# Design review: a minibinder for Peptidase C26

The target is Peptidase C26, and the sequence used here may be a single domain of it.

Target sequence: MRIPPLNPPARPRIGIPVRLSSSRDPDPRVGEANELFEYIVELVRDGGGEPVLLTTHSDGGRLAETLKGLDGVVLPGGGDLDPRHYGEEQTAECYDVNPAQDELDLAVARGSLDEGLPLLGICRGHQVLNVLYGGTLVQDMAAGPLTHHEPAAGGAAADGAEGTAPGPWAWHDVDILPGSKVGRLYSRDGGADGLTVKIASGHHQAVARVADGLIVTAVAGDGTVEALEDPARWVASVQWHPEVLELPAEDRVAPFRAFVDVCRNRPLPGRAAAPGD

Starting minibinder, 67 residues: MSKRLFKKLIKLIIKLSGLDSLSEEEKELVKRYFKFYAKLMRKLGIPPDSPQAISDFVRYFVGVLRQ

Co-folded model of the target and the binder:
Amino acid sequence: MRIPPLNPPARPRIGIPVRLSSSRDPDPRVGEANELFEYIVELVRDGGGEPVLLTTHSDGGRLAETLKGLDGVVLPGGGDLDPRHYGEEQTAECYDVNPAQDELDLAVARGSLDEGLPLLGICRGHQVLNVLYGGTLVQDMAAGPLTHHEPAAGGAAADGAEGTAPGPWAWHDVDILPGSKVGRLYSRDGGADGLTVKIASGHHQAVARVADGLIVTAVAGDGTVEALEDPARWVASVQWHPEVLELPAEDRVAPFRAFVDVCRNRPLPGRAAAPGD
Amino acid sequence: MSKRLFKKLIKLIIKLSGLDSLSEEEKELVKRYFKFYAKLMRKLGIPPDSPQAISDFVRYFVGVLRQ
Repeated sequence: MRIPPLNPPARPRIGIPVRLSSSRDPDPRVGEANELFEYIVELVRDGGGEPVLLTTHSDGGRLAETLKGLDGVVLPGGGDLDPRHYGEEQTAECYDVNPAQDELDLAVARGSLDEGLPLLGICRGHQVLNVLYGGTLVQDMAAGPLTHHEPAAGGAAADGAEGTAPGPWAWHDVDILPGSKVGRLYSRDGGADGLTVKIASGHHQAVARVADGLIVTAVAGDGTVEALEDPARWVASVQWHPEVLELPAEDRVAPFRAFVDVCRNRPLPGRAAAPGD
Repeated sequence: MSKRLFKKLIKLIIKLSGLDSLSEEEKELVKRYFKFYAKLMRKLGIPPDSPQAISDFVRYFVGVLRQ
């Protein structure tokens, strides 16, 4: 008779900053981001982690203690960063610019770096990480040969979408560096010969200048930066949406399960201080 | 990229990695990974032989070897 394990595998505690913007916002992208946030929370759970929702700490300043109790962090998608974080004035194309959301996301990201936590940025989270490290964003992408989002709500499915019912997503390939952190989320061997993955895209901003402490690990066909990583610690980000319901359930869960495994096996504290200011 | 330039860049990358010796398997890995990286850099409009691109590749590749 085989004795079951006395100590089942830990459920890593994964911090996720909450959405502060209301789903009643007239811009439908805000409500969509709030739905995607809920999908990320459930995918962390389904991947074997314990989601820990991080709120503002203006009332107690307890964020640092909360982060010490975590095993990793996921930064979800959302609206646009205030361009003043990267030295620019806001243009009319920015949406859902929320100073409280920026403060929360940047504080969580900075604190995670200080604690040496694995950190995964998704969509807005990818942009937050680049800006935190000292990079910049394109405030509104120019029209080009590759579509990075489908037209807004008036864009009903033009092609009689059988299984691809109208969604806000543009679908395109990204090329992922072999052995990269993101490559290992999508393949057990890290894509030893490199990976090309078809992804769901829904963003009007993009990385402009990559921060010095980050390297590009995925690119779209039009040269858009689609993934970044810090080579010195487990920090990675993707511009696309791995969490969308239009993907098969196993394809949605697998990258989050892989990230949870990173968090379960993380090195202990003693890592270098966070880059830049 | 010409074969001559590619070989020169591989020698430079190995030197900059700070590794006294790489196995033949590791040298082959450098070549495969740099070919893919160079394609990505060209998509970004960045010359793969620029000092910044080489520095970034070295850091990335050393990270791969340490995992």

The site combines strand residues, including Asp175, Ile215 and Val219, with neighbouring loops, notably Leu177 to Ser180. The binder meets it mainly through helices 2 and 3. All structures and outcomes here are predictions, with no experimental measurements behind them.

## 1. Arg59→Ala

Arg59→Ala, in binder helix 3, leaves predicted affinity essentially unchanged. Alanine still touches target Pro231 but loses the hydrogen bond to the backbone of target Asp212, which therefore seems dispensable. The starting design remains the current lead.

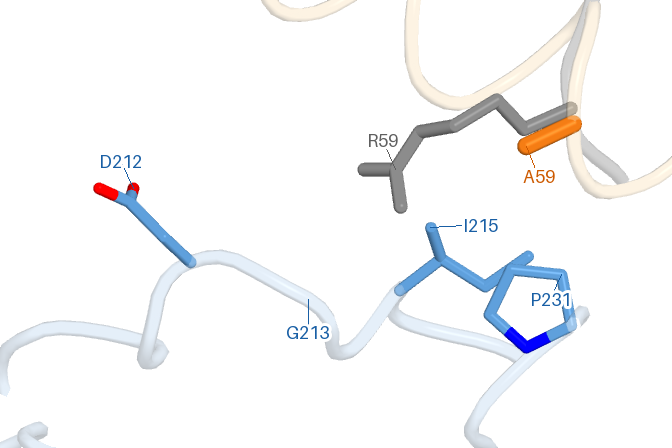
Arg59→Ala near target Asp212 and Pro231, with the old side chain gray, the new one orange and target residues blue. Here and below, any dashes link polar atoms that lie close in one sampled model; the text counts only contacts that most of the models share.

## 2. Lys43→Arg/Leu44→Ile

Lys43→Arg/Leu44→Ile, in helix 2, is expected to enhance affinity and becomes the current lead. Arginine keeps lysine's salt bridge to target Asp175 and contact with Val219, while also reaching Gly221, Gly223 and the Ala220 backbone, where it forms a hydrogen bond. Isoleucine retains target Val216 and Val219 and adds Gly223. Broader coverage of this loop may explain the gain, though neither replacement can be credited alone.

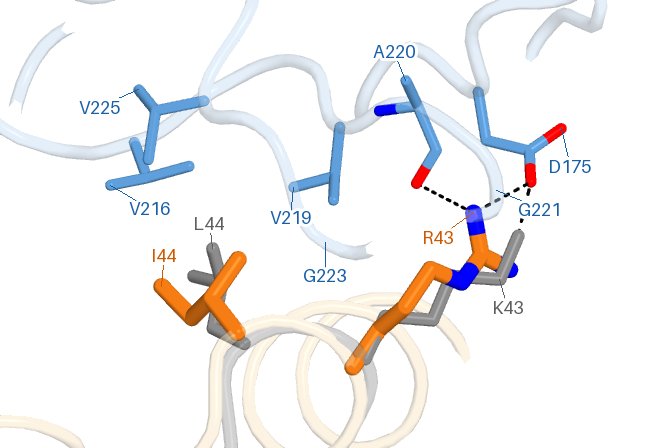
Lys43→Arg/Leu44→Ile beside target Asp175, Val216, Val219 and Gly223.

## 3. Arg43→Pro

With Arg43→Pro, the modelled interaction gets much weaker. Of arginine's target partners, only Val219 remains. Proline also lacks a backbone amide hydrogen and probably strains helix 2. Arg43 stays.

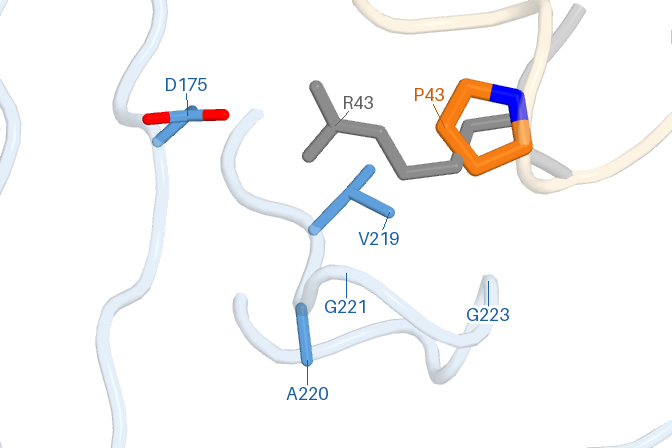
Arg43→Pro near target Asp175 and Val219.

## 4. Arg43→Glu

Arg43→Glu ranks far lower and is dropped. Glutamate still touches target Val219 but puts a negative charge beside Asp175, so repulsion is a likely cause. Binder Lys39 forms a salt bridge to that aspartate without rescuing the variant.

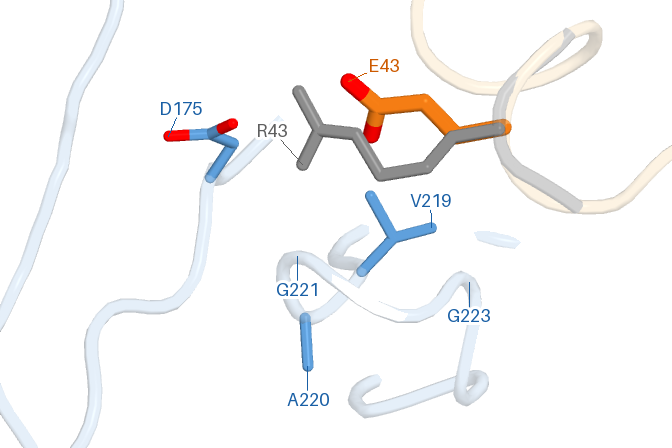
Arg43→Glu near target Asp175 and Val219.

## 5. Arg43→Tyr/Val64→Ala

Predicted affinity decreases sharply with Arg43→Tyr/Val64→Ala, and the current lead stands. Tyrosine keeps only target Val219, while binder Lys39 again pairs with Asp175. In helix 3, position 64 trades its contact with target Gly179 for a backbone hydrogen bond to Arg184. A rigid ring may fit poorly at 43, but either replacement could be responsible.

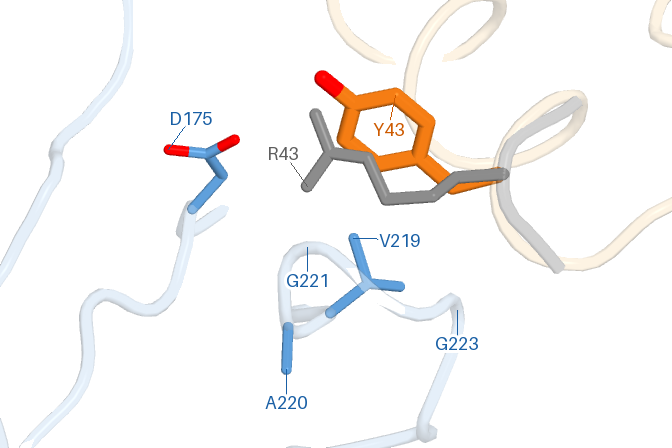
Arg43→Tyr near target Asp175, Val219 and Gly221.

## 6. Tyr37→Ile/Arg43→Ile

Tyr37→Ile/Arg43→Ile also ranks far lower and is discarded. No reliable binding arrangement emerges, so the new contacts are unknown. The pair removes both the helix 2 ring resting on target Leu177 and the arginine paired with Asp175, and their effects cannot be separated.

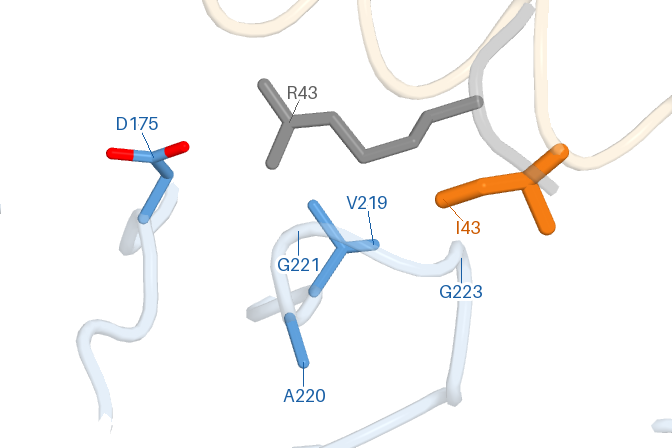
Arg43→Ile near target Asp175 and Val219.

## 7. Tyr60→Phe

The modelled interaction gets stronger with Tyr60→Phe in helix 3, making this variant the current lead. Removing the hydroxyl gives up a hydrogen bond to the target Pro178 backbone. The ring keeps target Leu177 and Ser180, and now meets Gly179 and Glu229 in place of Ile215. Elsewhere, binder Tyr33 gains target Gly179, while binder Arg43 loses its bond to Ala220. A purely nonpolar ring may settle more comfortably against the Leu177 loop.

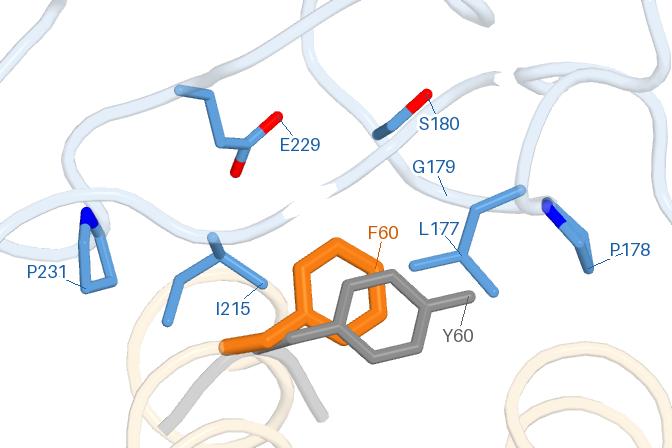
Tyr60→Phe among target Leu177, Pro178, Gly179 and Glu229.

## 8. Asp56→Glu/Phe60→Trp

Asp56→Glu/Phe60→Trp is expected to reduce affinity and is not kept. Tryptophan preserves phenylalanine's contacts, adds target Ile215 and hydrogen-bonds to Glu229. One turn away, Glu56 only grazes Ile215, against which aspartate had rested. The larger side chains may crowd this area, but the contacts do not settle the cause.

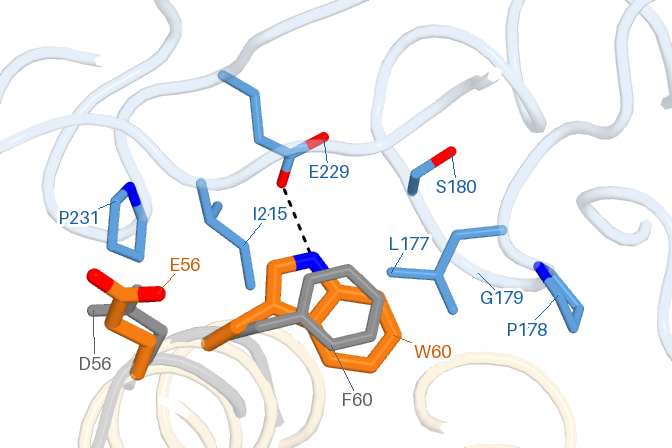
Asp56→Glu/Phe60→Trp near target Leu177, Ile215 and Glu229.

## 9. Tyr37→Phe/Phe60→Ala

Tyr37→Phe/Phe60→Ala ranks lower, leaving the current lead in place. Phe37 preserves the contact with target Leu177, whereas Ala60 loses all the ring's partners and just brushes Ile215. The vacated space at 60 is the likelier cause, although the replacements are not tested separately.

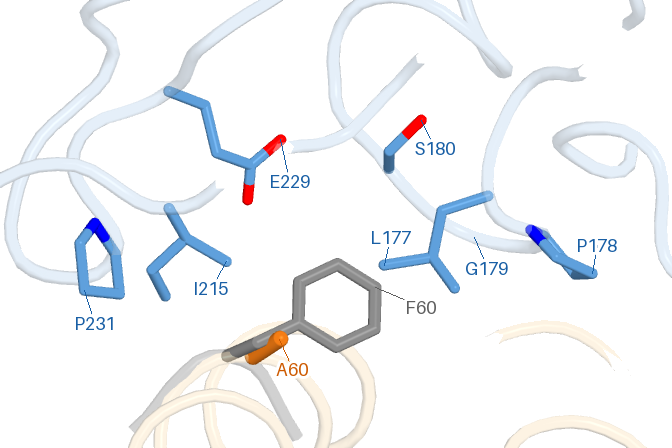
Phe60→Ala near target Leu177, Gly179 and Ile215.

## 10. Tyr33→Ile/Phe60→Asn

A large decrease in predicted affinity follows Tyr33→Ile/Phe60→Asn, so neither is retained. In helix 2, Ile33 keeps target Pro178 but loses Gly179. The small, polar Asn60 touches only target Ile215. Taking both rings off the same target loop plausibly accounts for the drop.

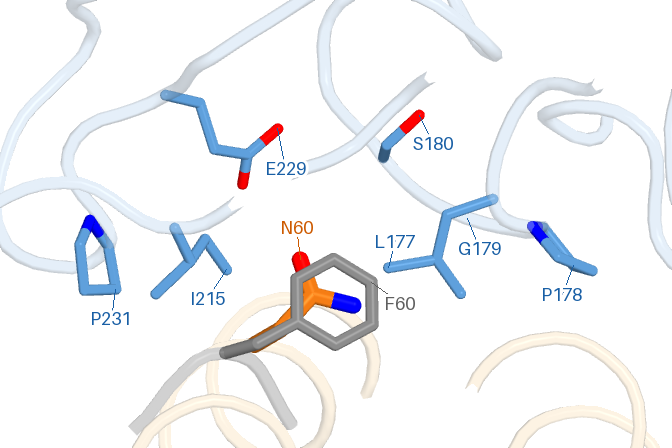
Phe60→Asn near target Leu177, Gly179 and Ile215.

## 11. Phe36→Met/Leu40→Thr

Phe36→Met/Leu40→Thr, in helix 2, makes the modelled interaction much weaker and is set aside. Phenylalanine spans target Asp175 through Pro178 as well as Gly194, while methionine reaches only Pro178. Threonine keeps target Val219 but loses leucine's contact with Leu177. Binder Arg32 also loses its salt bridge to target Asp193. Together, the replacements appear to hollow out the hydrophobic centre of the interface.

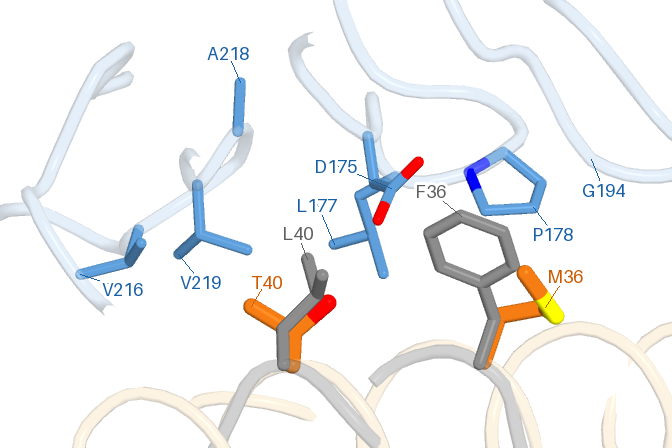
Phe36→Met/Leu40→Thr near target Leu177, Pro178, Gly194 and Val219.

## 12. Leu40→Glu

Leu40→Glu ranks far lower, and Leu40 stays. The variant has no dependable placement on the target. Leucine bridges target Leu177 and Val219, and burying a carboxylate between those nonpolar side chains, close to Asp175, would probably be costly.

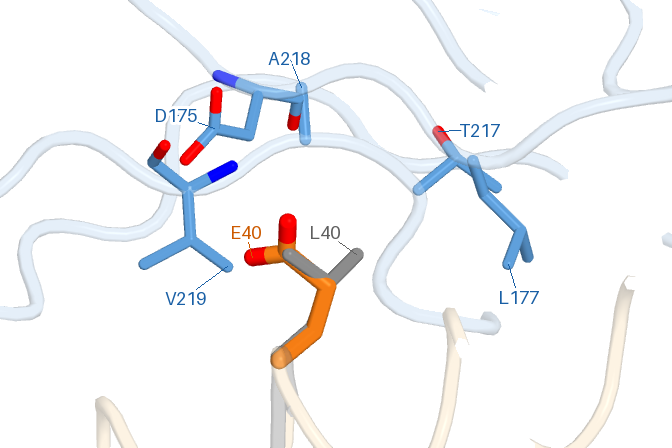
Leu40→Glu near target Asp175, Leu177 and Val219, with the variant overlaid on the earlier design's pose.

## 13. Arg43→Met

Arg43→Met ranks level with the current lead, which keeps arginine. Methionine touches only target Val219, and binder Lys39 takes over the Asp175 salt bridge. The glutamate and tyrosine variants show much the same pattern yet rank far lower, so losing arginine's contacts cannot alone explain their results. A long, flexible side chain without negative charge may be what matters, though methionine is tested with Phe60 present and those variants with Tyr60.

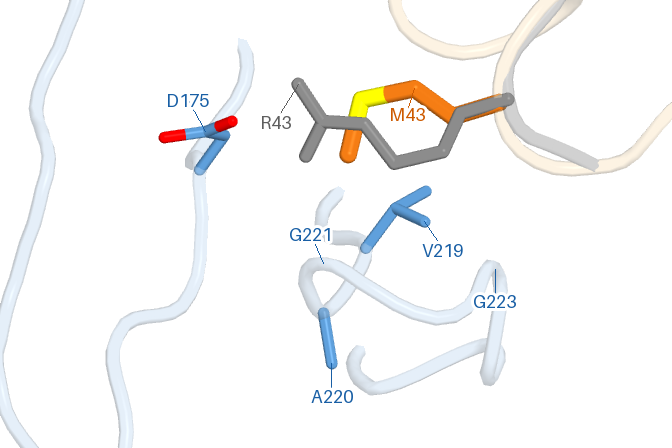
Arg43→Met near target Asp175 and Val219.

## 14. Ile10→Ala/Gln52→Lys

Predicted affinity increases with Ile10→Ala/Gln52→Lys, and both enter the current lead. Position 10, in helix 1, has no consistent target contact before or after. In helix 3, Lys52 makes marginal contact with target Asp212, where glutamine had no stable partner. Charge attraction may help, but the contacts explain little and neither replacement is isolated.

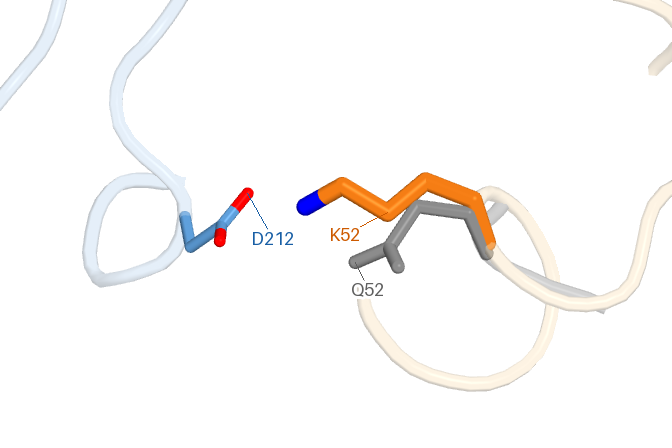
Gln52→Lys near target Asp212.

## 15. Arg66→Phe

Arg66→Phe, in helix 3, has no appreciable effect on predicted affinity and is not adopted. Arginine has no lasting target contact, and phenylalanine only skims target Arg271. Binder Gln67 loses its hydrogen bond to target Arg184 at no evident cost, suggesting that this edge contributes little.

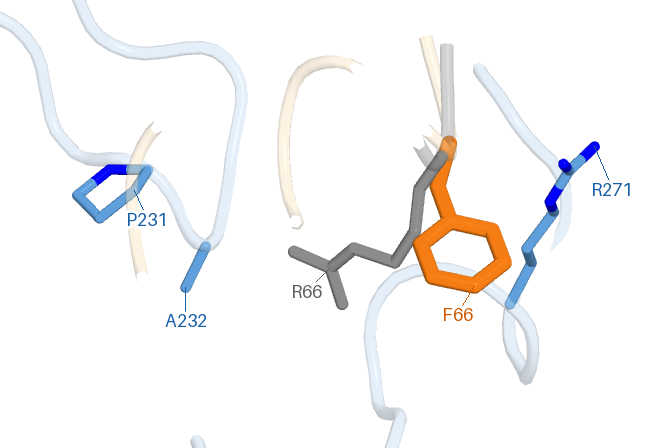
Arg66→Phe near target Pro231 and Arg271.

## 16. Arg59→Lys

With Arg59→Lys the ranking holds steady, and the current lead is unchanged. Like alanine earlier, lysine keeps target Pro231 and gives up the Asp212 backbone hydrogen bond, again suggesting that this bond is optional.

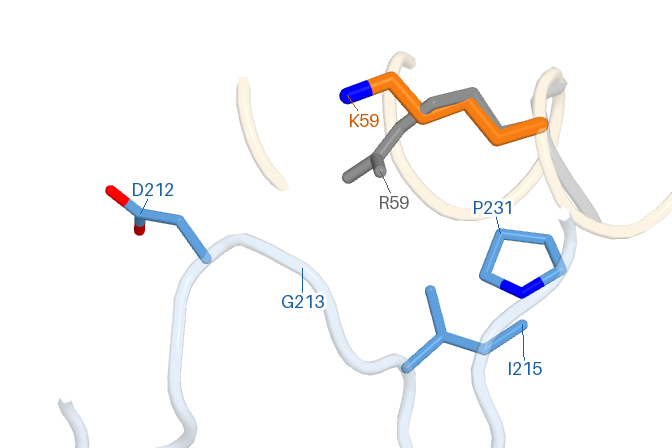
Arg59→Lys near target Asp212 and Pro231.

## The final design and what the target wants

The best design overall is variant 14, carrying Ile10→Ala/Lys43→Arg/Leu44→Ile/Gln52→Lys/Tyr60→Phe. It ranks far higher than the starting design, and its interface is predicted with confidence.

Final sequence: MSKRLFKKLAKLIIKLSGLDSLSEEEKELVKRYFKFYAKLMRRIGIPPDSPKAISDFVRFFVGVLRQ

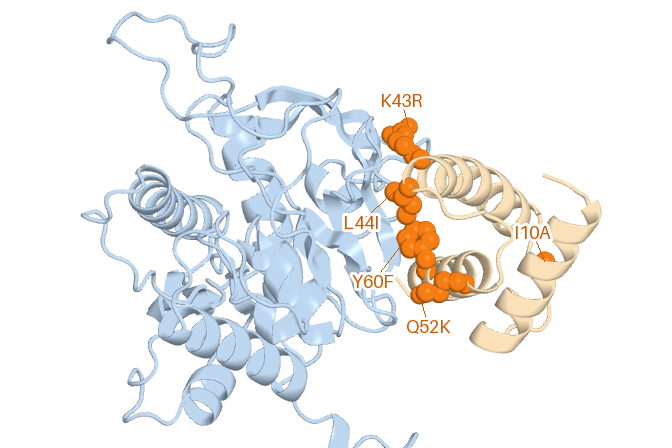
The final complex, with the target pale blue, the binder pale orange and side chains that differ from the start as orange spheres.

The predictions favor a nonpolar centre over target Leu177, Pro178 and Val219. Binder Phe36 and Leu40 supply it, flanked by the rings at 33 and 37 and the aliphatic Ile44. At binder position 60, phenylalanine does best against the Leu177 loop, ahead of tyrosine and of variants containing tryptophan, alanine or asparagine.

Binder position 43 appears to need a long, flexible side chain over target Val219, with a positive charge from 43 or 39 meeting Asp175. Arginine and methionine rank alike there. Lys52 near target Asp212 is worth retaining together with Ala10, while positions 59 and 66 tolerate the replacements tried.

The predictions argue against negative charge at binder 40 or 43, proline at 43, and combinations that shrink the central nonpolar side chains. Variants with tyrosine or isoleucine at 43 also fare poorly, though each carries a second replacement. Overall, nonpolar fit appears to matter more here than any single hydrogen bond.